# Tuning a minibinder against an ABC transporter ATPase

The target is the ATPase component of an ABC-type metal ion transport system from Chroococcales.

Target sequence: MSRKILLQLSNIGLNNPSLKNKLLEKVSFNLVTGERLALIGPSGSGKTTLLRLINRLQEPTTGTIFFCSRPLKKIPITYLRQQIVLVPQETKLLGMNVHEALCYALKIQNISKTEITQRLEEWKSRLFIPDKWLERNELELSLGQRQIIGIARGLIMKPKLLLLDEPTSALDDLKANQITDLLINITQYTQTSIIMVNHNLEIIKGFSKYILKLD

Starting binder: MRELTEEEQQERYEKMVKLMRRARKLHLKDELSESEIQELRQLLQELVNIYGKVDVGDFDEEQLRDMVAYLVYYFLYGDPDYDIDFSPYRSY

A model of the two together, with the target as the first chain:
């Protein structure tokens, strides 16, 4: 098994612009290819903010983030967006139906129609996405259905790093466990690594022994 | 950073969706006529004006298409509560 360091955070800090508190202080950790990390902590501890820093949607006040041994800020942003994919807690479809939303990023990357179809069929099957959802817009989906679509949209891109922000919060326990098992399977059979924020301790225990707690 | 109400955020999102629908249709075409390139430029200028200050008047077709892809990615996978980072497209 190759244990290459995929992501490294060194002394990451972020100050609140309102000057009342530090959102993050001295956060350091490594993540290797194929590894799973659970990110936990109380509300307001900076879990979502940390994901946004890793996805370079914000810049840290202090410290450095490395991805594939390169400083994150030196990686071309369009390449970075294809390799580190964030699935936010609220999935929006930007006015597309589900089929369009799942396939759009692949089409603009010039991935062949045959491969797009193969990936779509794979994730429809593995996530139990019925054909009747494909023509729905975001207003025609439940919160849980949107979470499943958000996960599918992230996975279909085959990223090196998948960042999940409360991806099962609107799912019942059975479905949440099914999704968690799928995510574990993905890290075992692909080079994808996963960082997951979740407040459900039973989900966390099943997902990974590698736990980062924010205070 | 601007503080927006939930209704103002929803109005911004709905306006973005309307403009992006046409921009996405143009983006998916293999070839654009000169009038379609001008339409895409105007759509993107309107979108950029909602979220920041970037002048796209000198963008060629490749730059316009790249910006559509960037906006789709930013909105689908980013956090719409923050202004979009246009630094990759700022004129030097």
């Amino acid at each position: 098994m190759s244990r290459k360091i995929l992501l490294q955070l060194s002394n990451i800090g972020l100050n609140n612009p309102s000057l009342k508190n530090k959102l993050l202080e001295k956060v350091s950790f490594n993540l290797v290819t194929g590894e799973r990390l659970a990110l936990i902590g109380p509300s307001g501890s900076g879990k979502t903010t940390l994901l946004r820093l890793i996805n370079r949607l914000q810049e840290p006040t202090t410290g450095t983030i490395f991805f594939c041994s390169r400083p994150l800020k030196k990686i071309p942003i369009t390449y970075l967006r294809q390799q580190i994919v964030l699935v936010p807690q609220e999935t929006k479809l930007l006015g597309m139906n589900v089929h369009e939303a799942l396939c759009y990023a692949l089409k603009i990357q010039n991935i062949s129609k045959t491969e797009i179809t193969q990936r779509l069929e794979e994730w429809k099957s593995r996530l139990f996405i019925p054909d009747k959802w494909l023509e729905r817009n975001e207003l025609e989906l439940s919160l849980g259905q949107r979470q499943i679509i958000g996960i599918a949209r992230g996975l279909i891109m085959k990223p090196k790093l998948l960042l999940l922000d409360e991806p099962t919060s609107a799912l019942d326990d059975l479905k949440a466990n099914q999704i968690t098992d799928l995510l574990i399977n993905i890290t075992q059979y692909t080079q994808t690594s996963i960082i997951m924020v979740n407040h459900n301790l039973e989900i966390i225990k099943g997902f990974s022994k590698y736990i980062l707690k924010l205070d | 950073m601007r503080e927006l109400t939930e209704e103002e955020q929803q109005e911004r999102y709905e306006k973005m969706v309307k403009l992006m629908r046409r921009a996405r249709k143009l983006h998916l075409k293999d070839e654009l006529s000169e009038s379609e390139i001008q339409e895409l430029r105007q759509l993107l200028q309107e979108l950029v004006n909602i979220y920041g200050k970037v002048d796209v008047g000198d963008f060629d077709e490749e730059q316009l298409r790249d910006m559509v892809a960037y906006l789709v990615y930013y909105f689908l996978y980013g956090d719409p509560d923050y202004d979009i980072d246009f630094s990759p497209y700022r004129s030097y």

All binding outcomes here are predictions drawn from computed structures of the complex, with nothing measured.

## Variant 1

The predicted consequence of Y13->V + M16->Y + H27->I + Y77->W is weaker binding. Originally, binder Y13 hydrogen-bonds to target E138 and the L94 backbone, M16 rests on target L94, H27 bonds to target Y104, and Y77 lies against target V85, R153 and M157. The altered binder cannot be placed reliably, so there are no new contacts to show which change hurts. The starting sequence remains the working design.

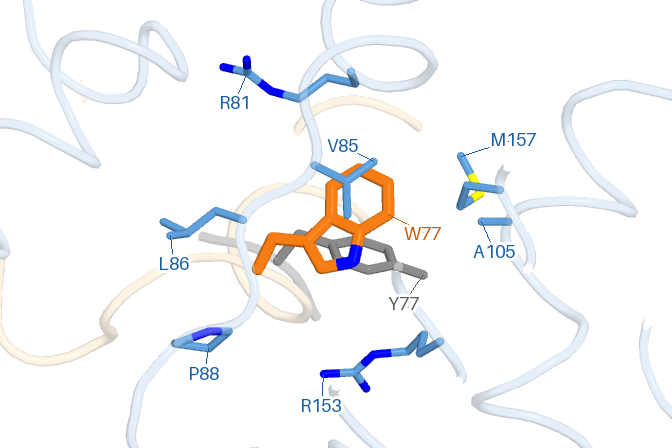
Y77->W near target V85, R153 and M157, with the old side chain gray, the new one orange and target residues blue. Only one of the repeated predictions is pictured each time, with dashes for its possible hydrogen bonds; a bond that most other predictions lack is treated as absent in the text.

## Variant 2

The model says A69->T strengthens the interface. In the binder's third helix, alanine only grazes target I108, whereas threonine reaches both I108 and T78, probably filling a small gap. Nearby, binder Y73 gains a hydrogen bond to target Q82 and binder Y77 a backbone bond to target L86, although binder H27 loses its bond to target Y104. T69 is carried forward.

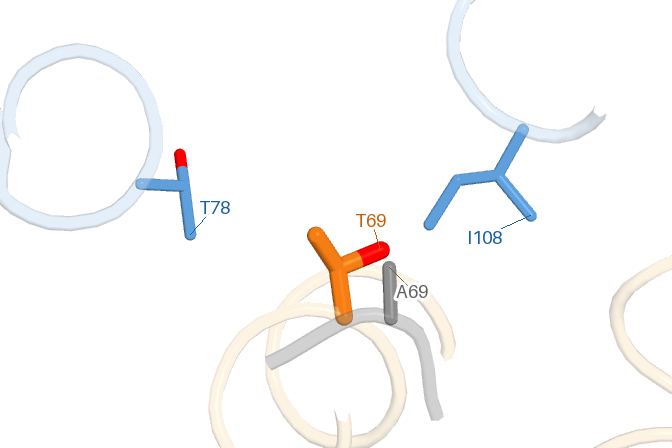
A69->T beside target T78 and I108.

## Variant 3

Applied to this binder, R24->T + D66->E + Y73->L + Y82->F is predicted to be detrimental to binding. Binder Y73 spans target T78, R81, Q82, A105, I108 and M157, but leucine keeps only R81. In the binder's loop, F82 gives up a hydrogen bond to target Q58 and most of the packing. Either loss could matter, while T24 still meets target Y104 and position 66 stays marginal. The working design is unchanged.

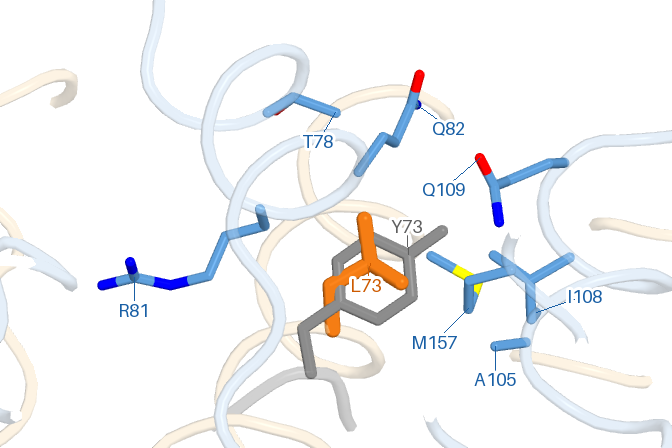
Y73->L among target T78, R81, Q82 and M157.

## Variant 4

The model's output for Y77->K is severely impaired binding. This third-helix tyrosine sits against target V85, A105, R153 and M157 and hydrogen-bonds to the R153 backbone. Lysine trades all that for a contact with target P88. A largely nonpolar site bordered by arginine is probably a poor home for a positive charge, and Y77 stays.

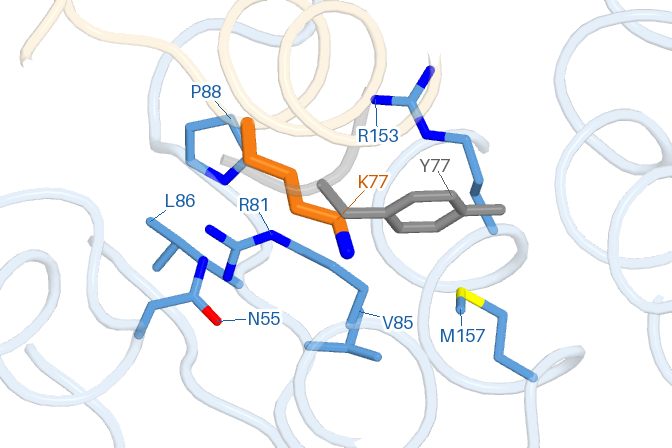
Y77->K with target V85, P88, R153 and M157.

## Variant 5

The thing to know about R24->A + Y70->H + L76->K + D79->R is that it greatly weakens the predicted interaction. Binder L76 nestles against target L93, M96 and R153, whereas lysine keeps only R153, bringing like charges together. Reversing the charge of binder D79 removes its salt bridge to target R52. Electrostatics is a plausible culprit, but A24 and H70 also lose contact, so the blame cannot be divided. Nothing is kept.

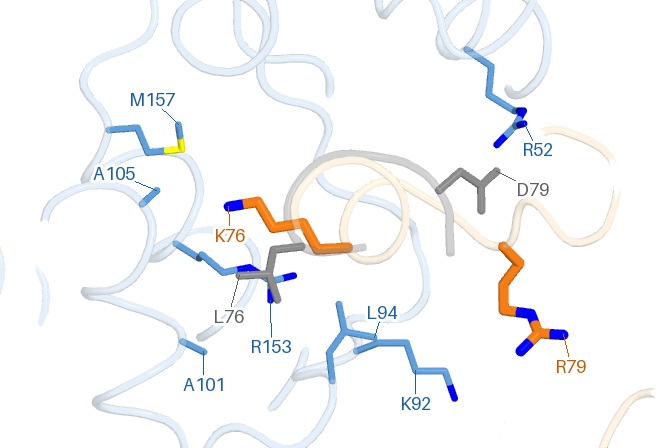
L76->K + D79->R near target R52, L94 and R153.

## Variant 6

For R21->Q + R24->Q + Y74->E, the computed consequence is weaker binding. Binder Q21 gains a hydrogen bond to the target G95 backbone, and E74 swaps packing against target L57 for a salt bridge to target R81. However, position 24 loses target M96, and binder Y13 comes away from target L94. The new polar contacts apparently fail to cover the losses, so the working design stands.

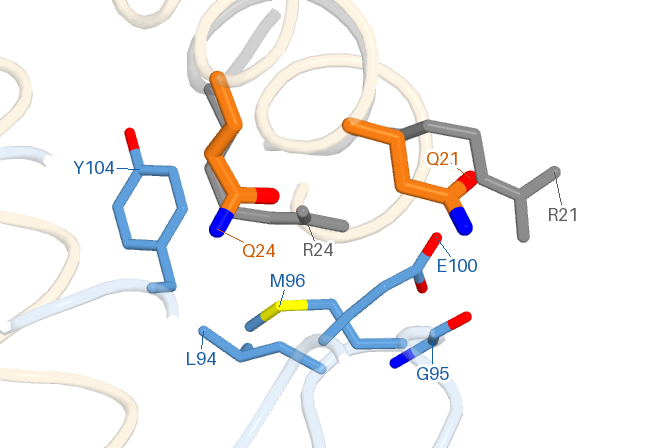
R24->Q + R21->Q beside target G95, M96 and Y104.

## Variant 7

The model says R24->L + L28->F + Y73->H + F75->Y weakens the interface sharply. Like leucine earlier, histidine at binder position 73 retains only target R81, and binder Y77 loses its bonds to the target backbone at L86 and R153. Binder L24 drops target M96, F28 adds target I108, and Y75 stays on target L94. The erosion around 73 and 77 looks the likeliest cause, and the variant is dropped.

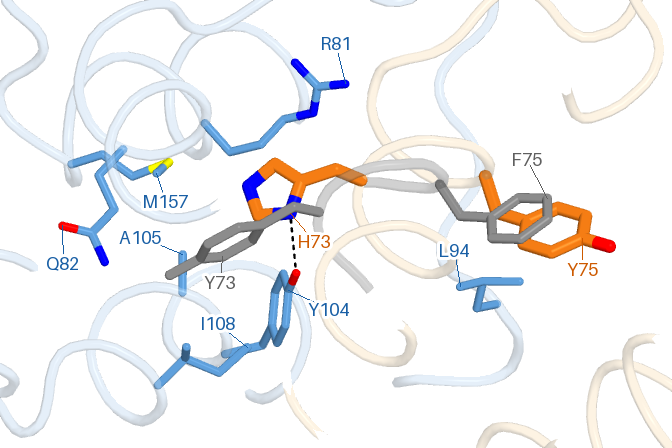
Y73->H + F75->Y with target R81, Q82, L94 and Y104.

## Variant 8

In this binder, Y73->F + Y74->Q + Y77->Q + Y82->M is predicted to benefit binding. F73 loses tyrosine's hydrogen bonds but keeps a ring against target R81, Q82, A105 and M157. Binder Q74 holds target L57 and adds a hydrogen bond to target R81, while M82 retains only target R52.

Binder Q77 gives up the ring but bonds to target N55 and the backbone of R81 and L86, suggesting that a neutral polar side chain can be accommodated here. All four changes enter the working design, and the credit belongs to the set.

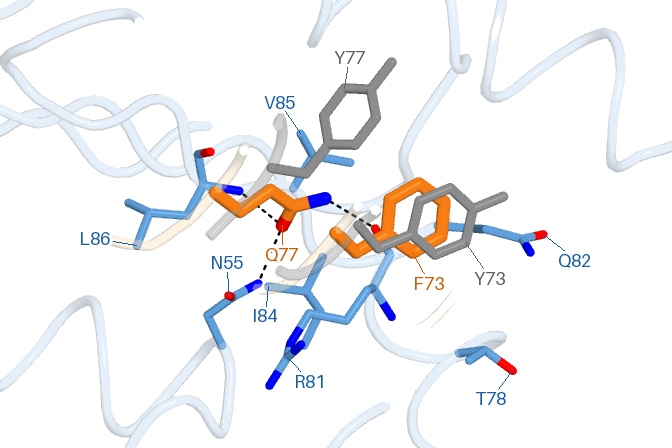
Y77->Q + Y73->F among target N55, R81, Q82 and L86.

## Variant 9

The model's output for V17->I is essentially unaltered binding. This first-helix valine already touches target L94, and isoleucine's extra carbon adds target G95 to no evident advantage. The working design keeps V17.

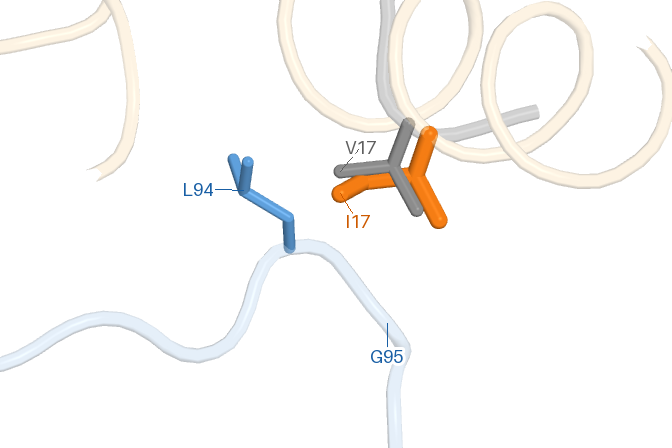
V17->I beside target L94 and G95.

## Variant 10

What to know about Q77->Y + M82->R + Y92->M is that it weakens the modeled interaction. Binder Y77 regains target R153 but forfeits glutamine's hydrogen bonds, and position 92 has no lasting contact either way. Binder R82 puts a positive charge beside target R52, where methionine is neutral, so repulsion is a reasonable suspect. None of these is retained.

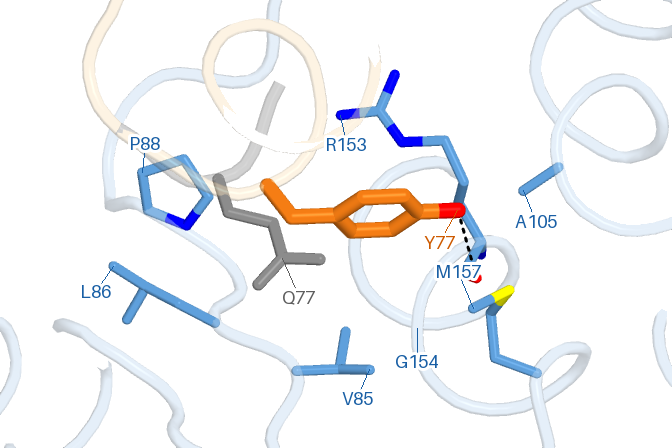
Q77->Y near target V85, L86, R153 and M157.

## Variant 11

The predicted consequence of A23->I + Q77->Y + P80->V is stronger binding. Y77 exchanges glutamine's polar network for packing against target V85, A105, R153 and M157, plus a bond to the R153 backbone. In the binder's loop, V80 settles on target K92, which proline only brushes. Binder position 23 stays off the target, so contacts explain no role for it.

All three changes are carried forward. Since Q77->Y also appears in the previous, weaker variant, the accompanying changes seem to decide the result.

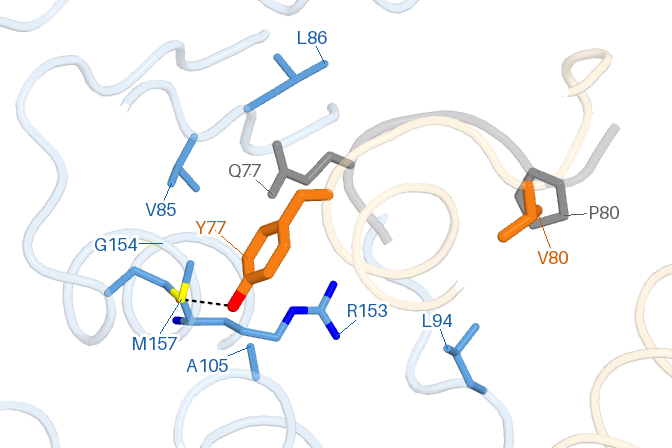
Q77->Y + P80->V with target V85, A105, R153 and M157.

## Variant 12

According to the model, M16->R + F73->Y + Y77->K + M82->Q greatly weakens the interface. Binder K77 finds hydrogen bonds to target N55 and the I84 backbone, but loses the aromatic packing and lies near positively charged target R81. Binder Q82 trades its packing for a bond to target R52, Y73 bonds to target Q109, and R16 stays on target L94. Variant 4 makes lysine the leading suspect. The working design is unchanged.

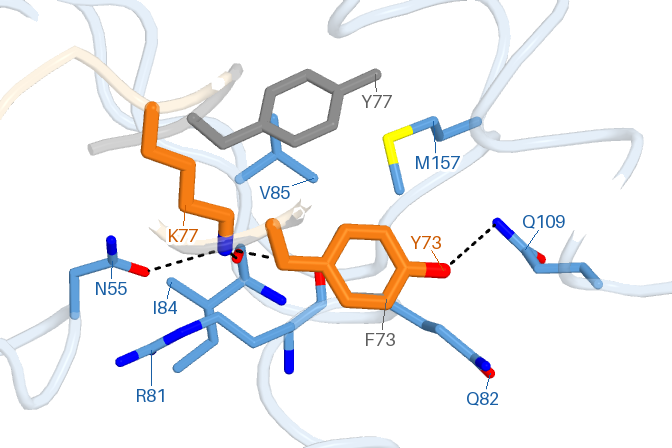
Y77->K + F73->Y among target N55, R81, I84 and Q109.

## Variant 13

Applied alone, Y70->H is predicted to harm binding. Both rings lie against target I77. Elsewhere, binder V80 loses target K92 and the Y77 backbone gains a bond to target N55. These contacts do not clearly explain the decline, and Y70 stays.

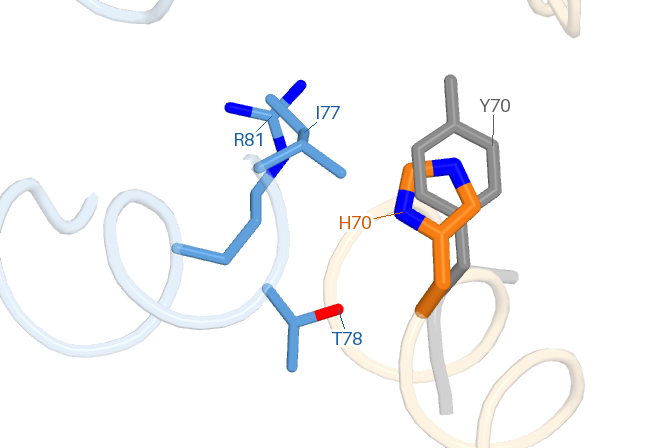
Y70->H beside target I77, T78 and R81.

## Variant 14

For Y13->A + M16->L + Y70->K + Y77->W, the model returns impaired binding. Binder W77 still packs broadly and K70 still meets target I77. Alanine, however, erases Y13's contacts with target K92, L94 and E138, and binder L16 hardly reaches L94. A loosened first helix is a plausible explanation, and the changes are discarded.

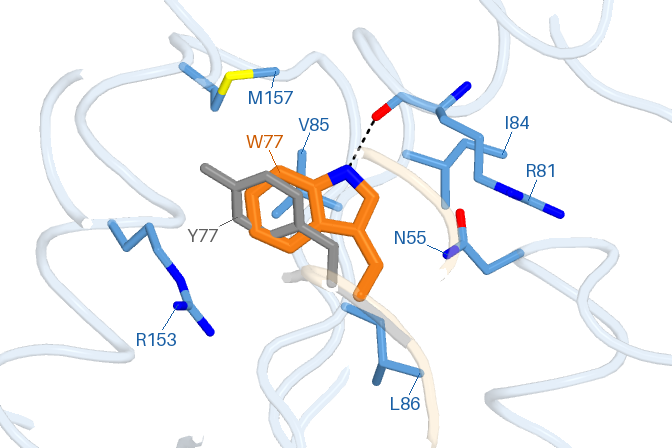
Y77->W with target R81, V85, L86 and R153.

## Variant 15

The thing to know about M20->R + F73->L + Q74->L is that it is expected to weaken the interaction drastically. Leucine at binder position 73 again reaches only target R81, and L74 cannot make glutamine's hydrogen bond to that residue. Binder R20 moves onto target L94 as Y13 loses it, possibly through competition for space. The working design stays as it is.

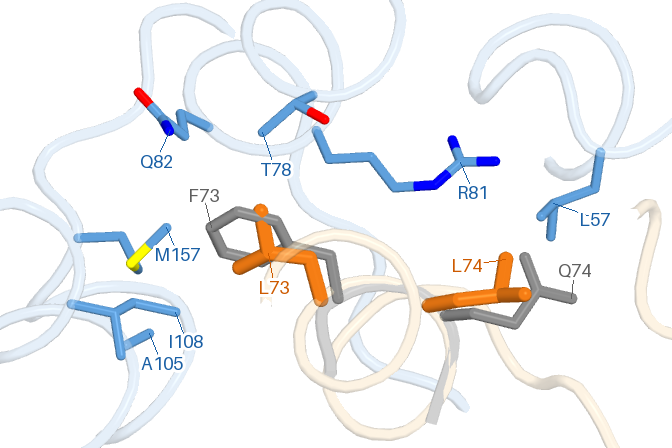
F73->L + Q74->L near target L57, T78, R81 and Q82.

## What this target wants

The best design overall is variant 11, predicted to bind far better than the start, with a confidently modeled interface. It carries A23->I + A69->T + Y73->F + Y74->Q + P80->V + Y82->M.

Final binder: MRELTEEEQQERYEKMVKLMRRIRKLHLKDELSESEIQELRQLLQELVNIYGKVDVGDFDEEQLRDMVTYLVFQFLYGDVDMDIDFSPYRSY

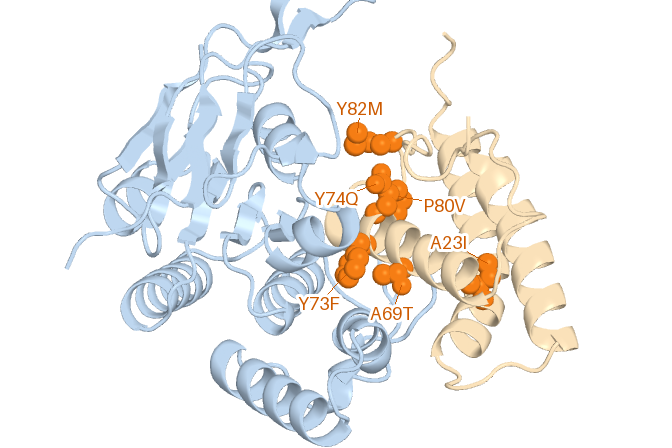
The final complex, with the target pale blue, the binder pale orange and side chains that differ from the start as orange spheres.

On the binder's third helix, the predictions favor threonine at 69 against target I108, the only gain traced to a single change, and tyrosine at 70 against target I77. Mostly from combined changes, they also favor a six-membered aromatic ring at 73 beside target R81 and Q82, glutamine at 74, leucine at 76, and tyrosine or, in some contexts, glutamine at 77.

On the first helix, they favor keeping Y13 against target L94 and E138, and R24 against target M96 and Y104. In the loop, the preferred combination is acidic D79 and nonpolar M82 by target R52, with V80 on target K92.

The predictions disfavor lysine at 77 most clearly. They also argue against other positive charges near target R52 or R153, leucine or histidine at binder position 73, and changes that pull binder Y13 off the target.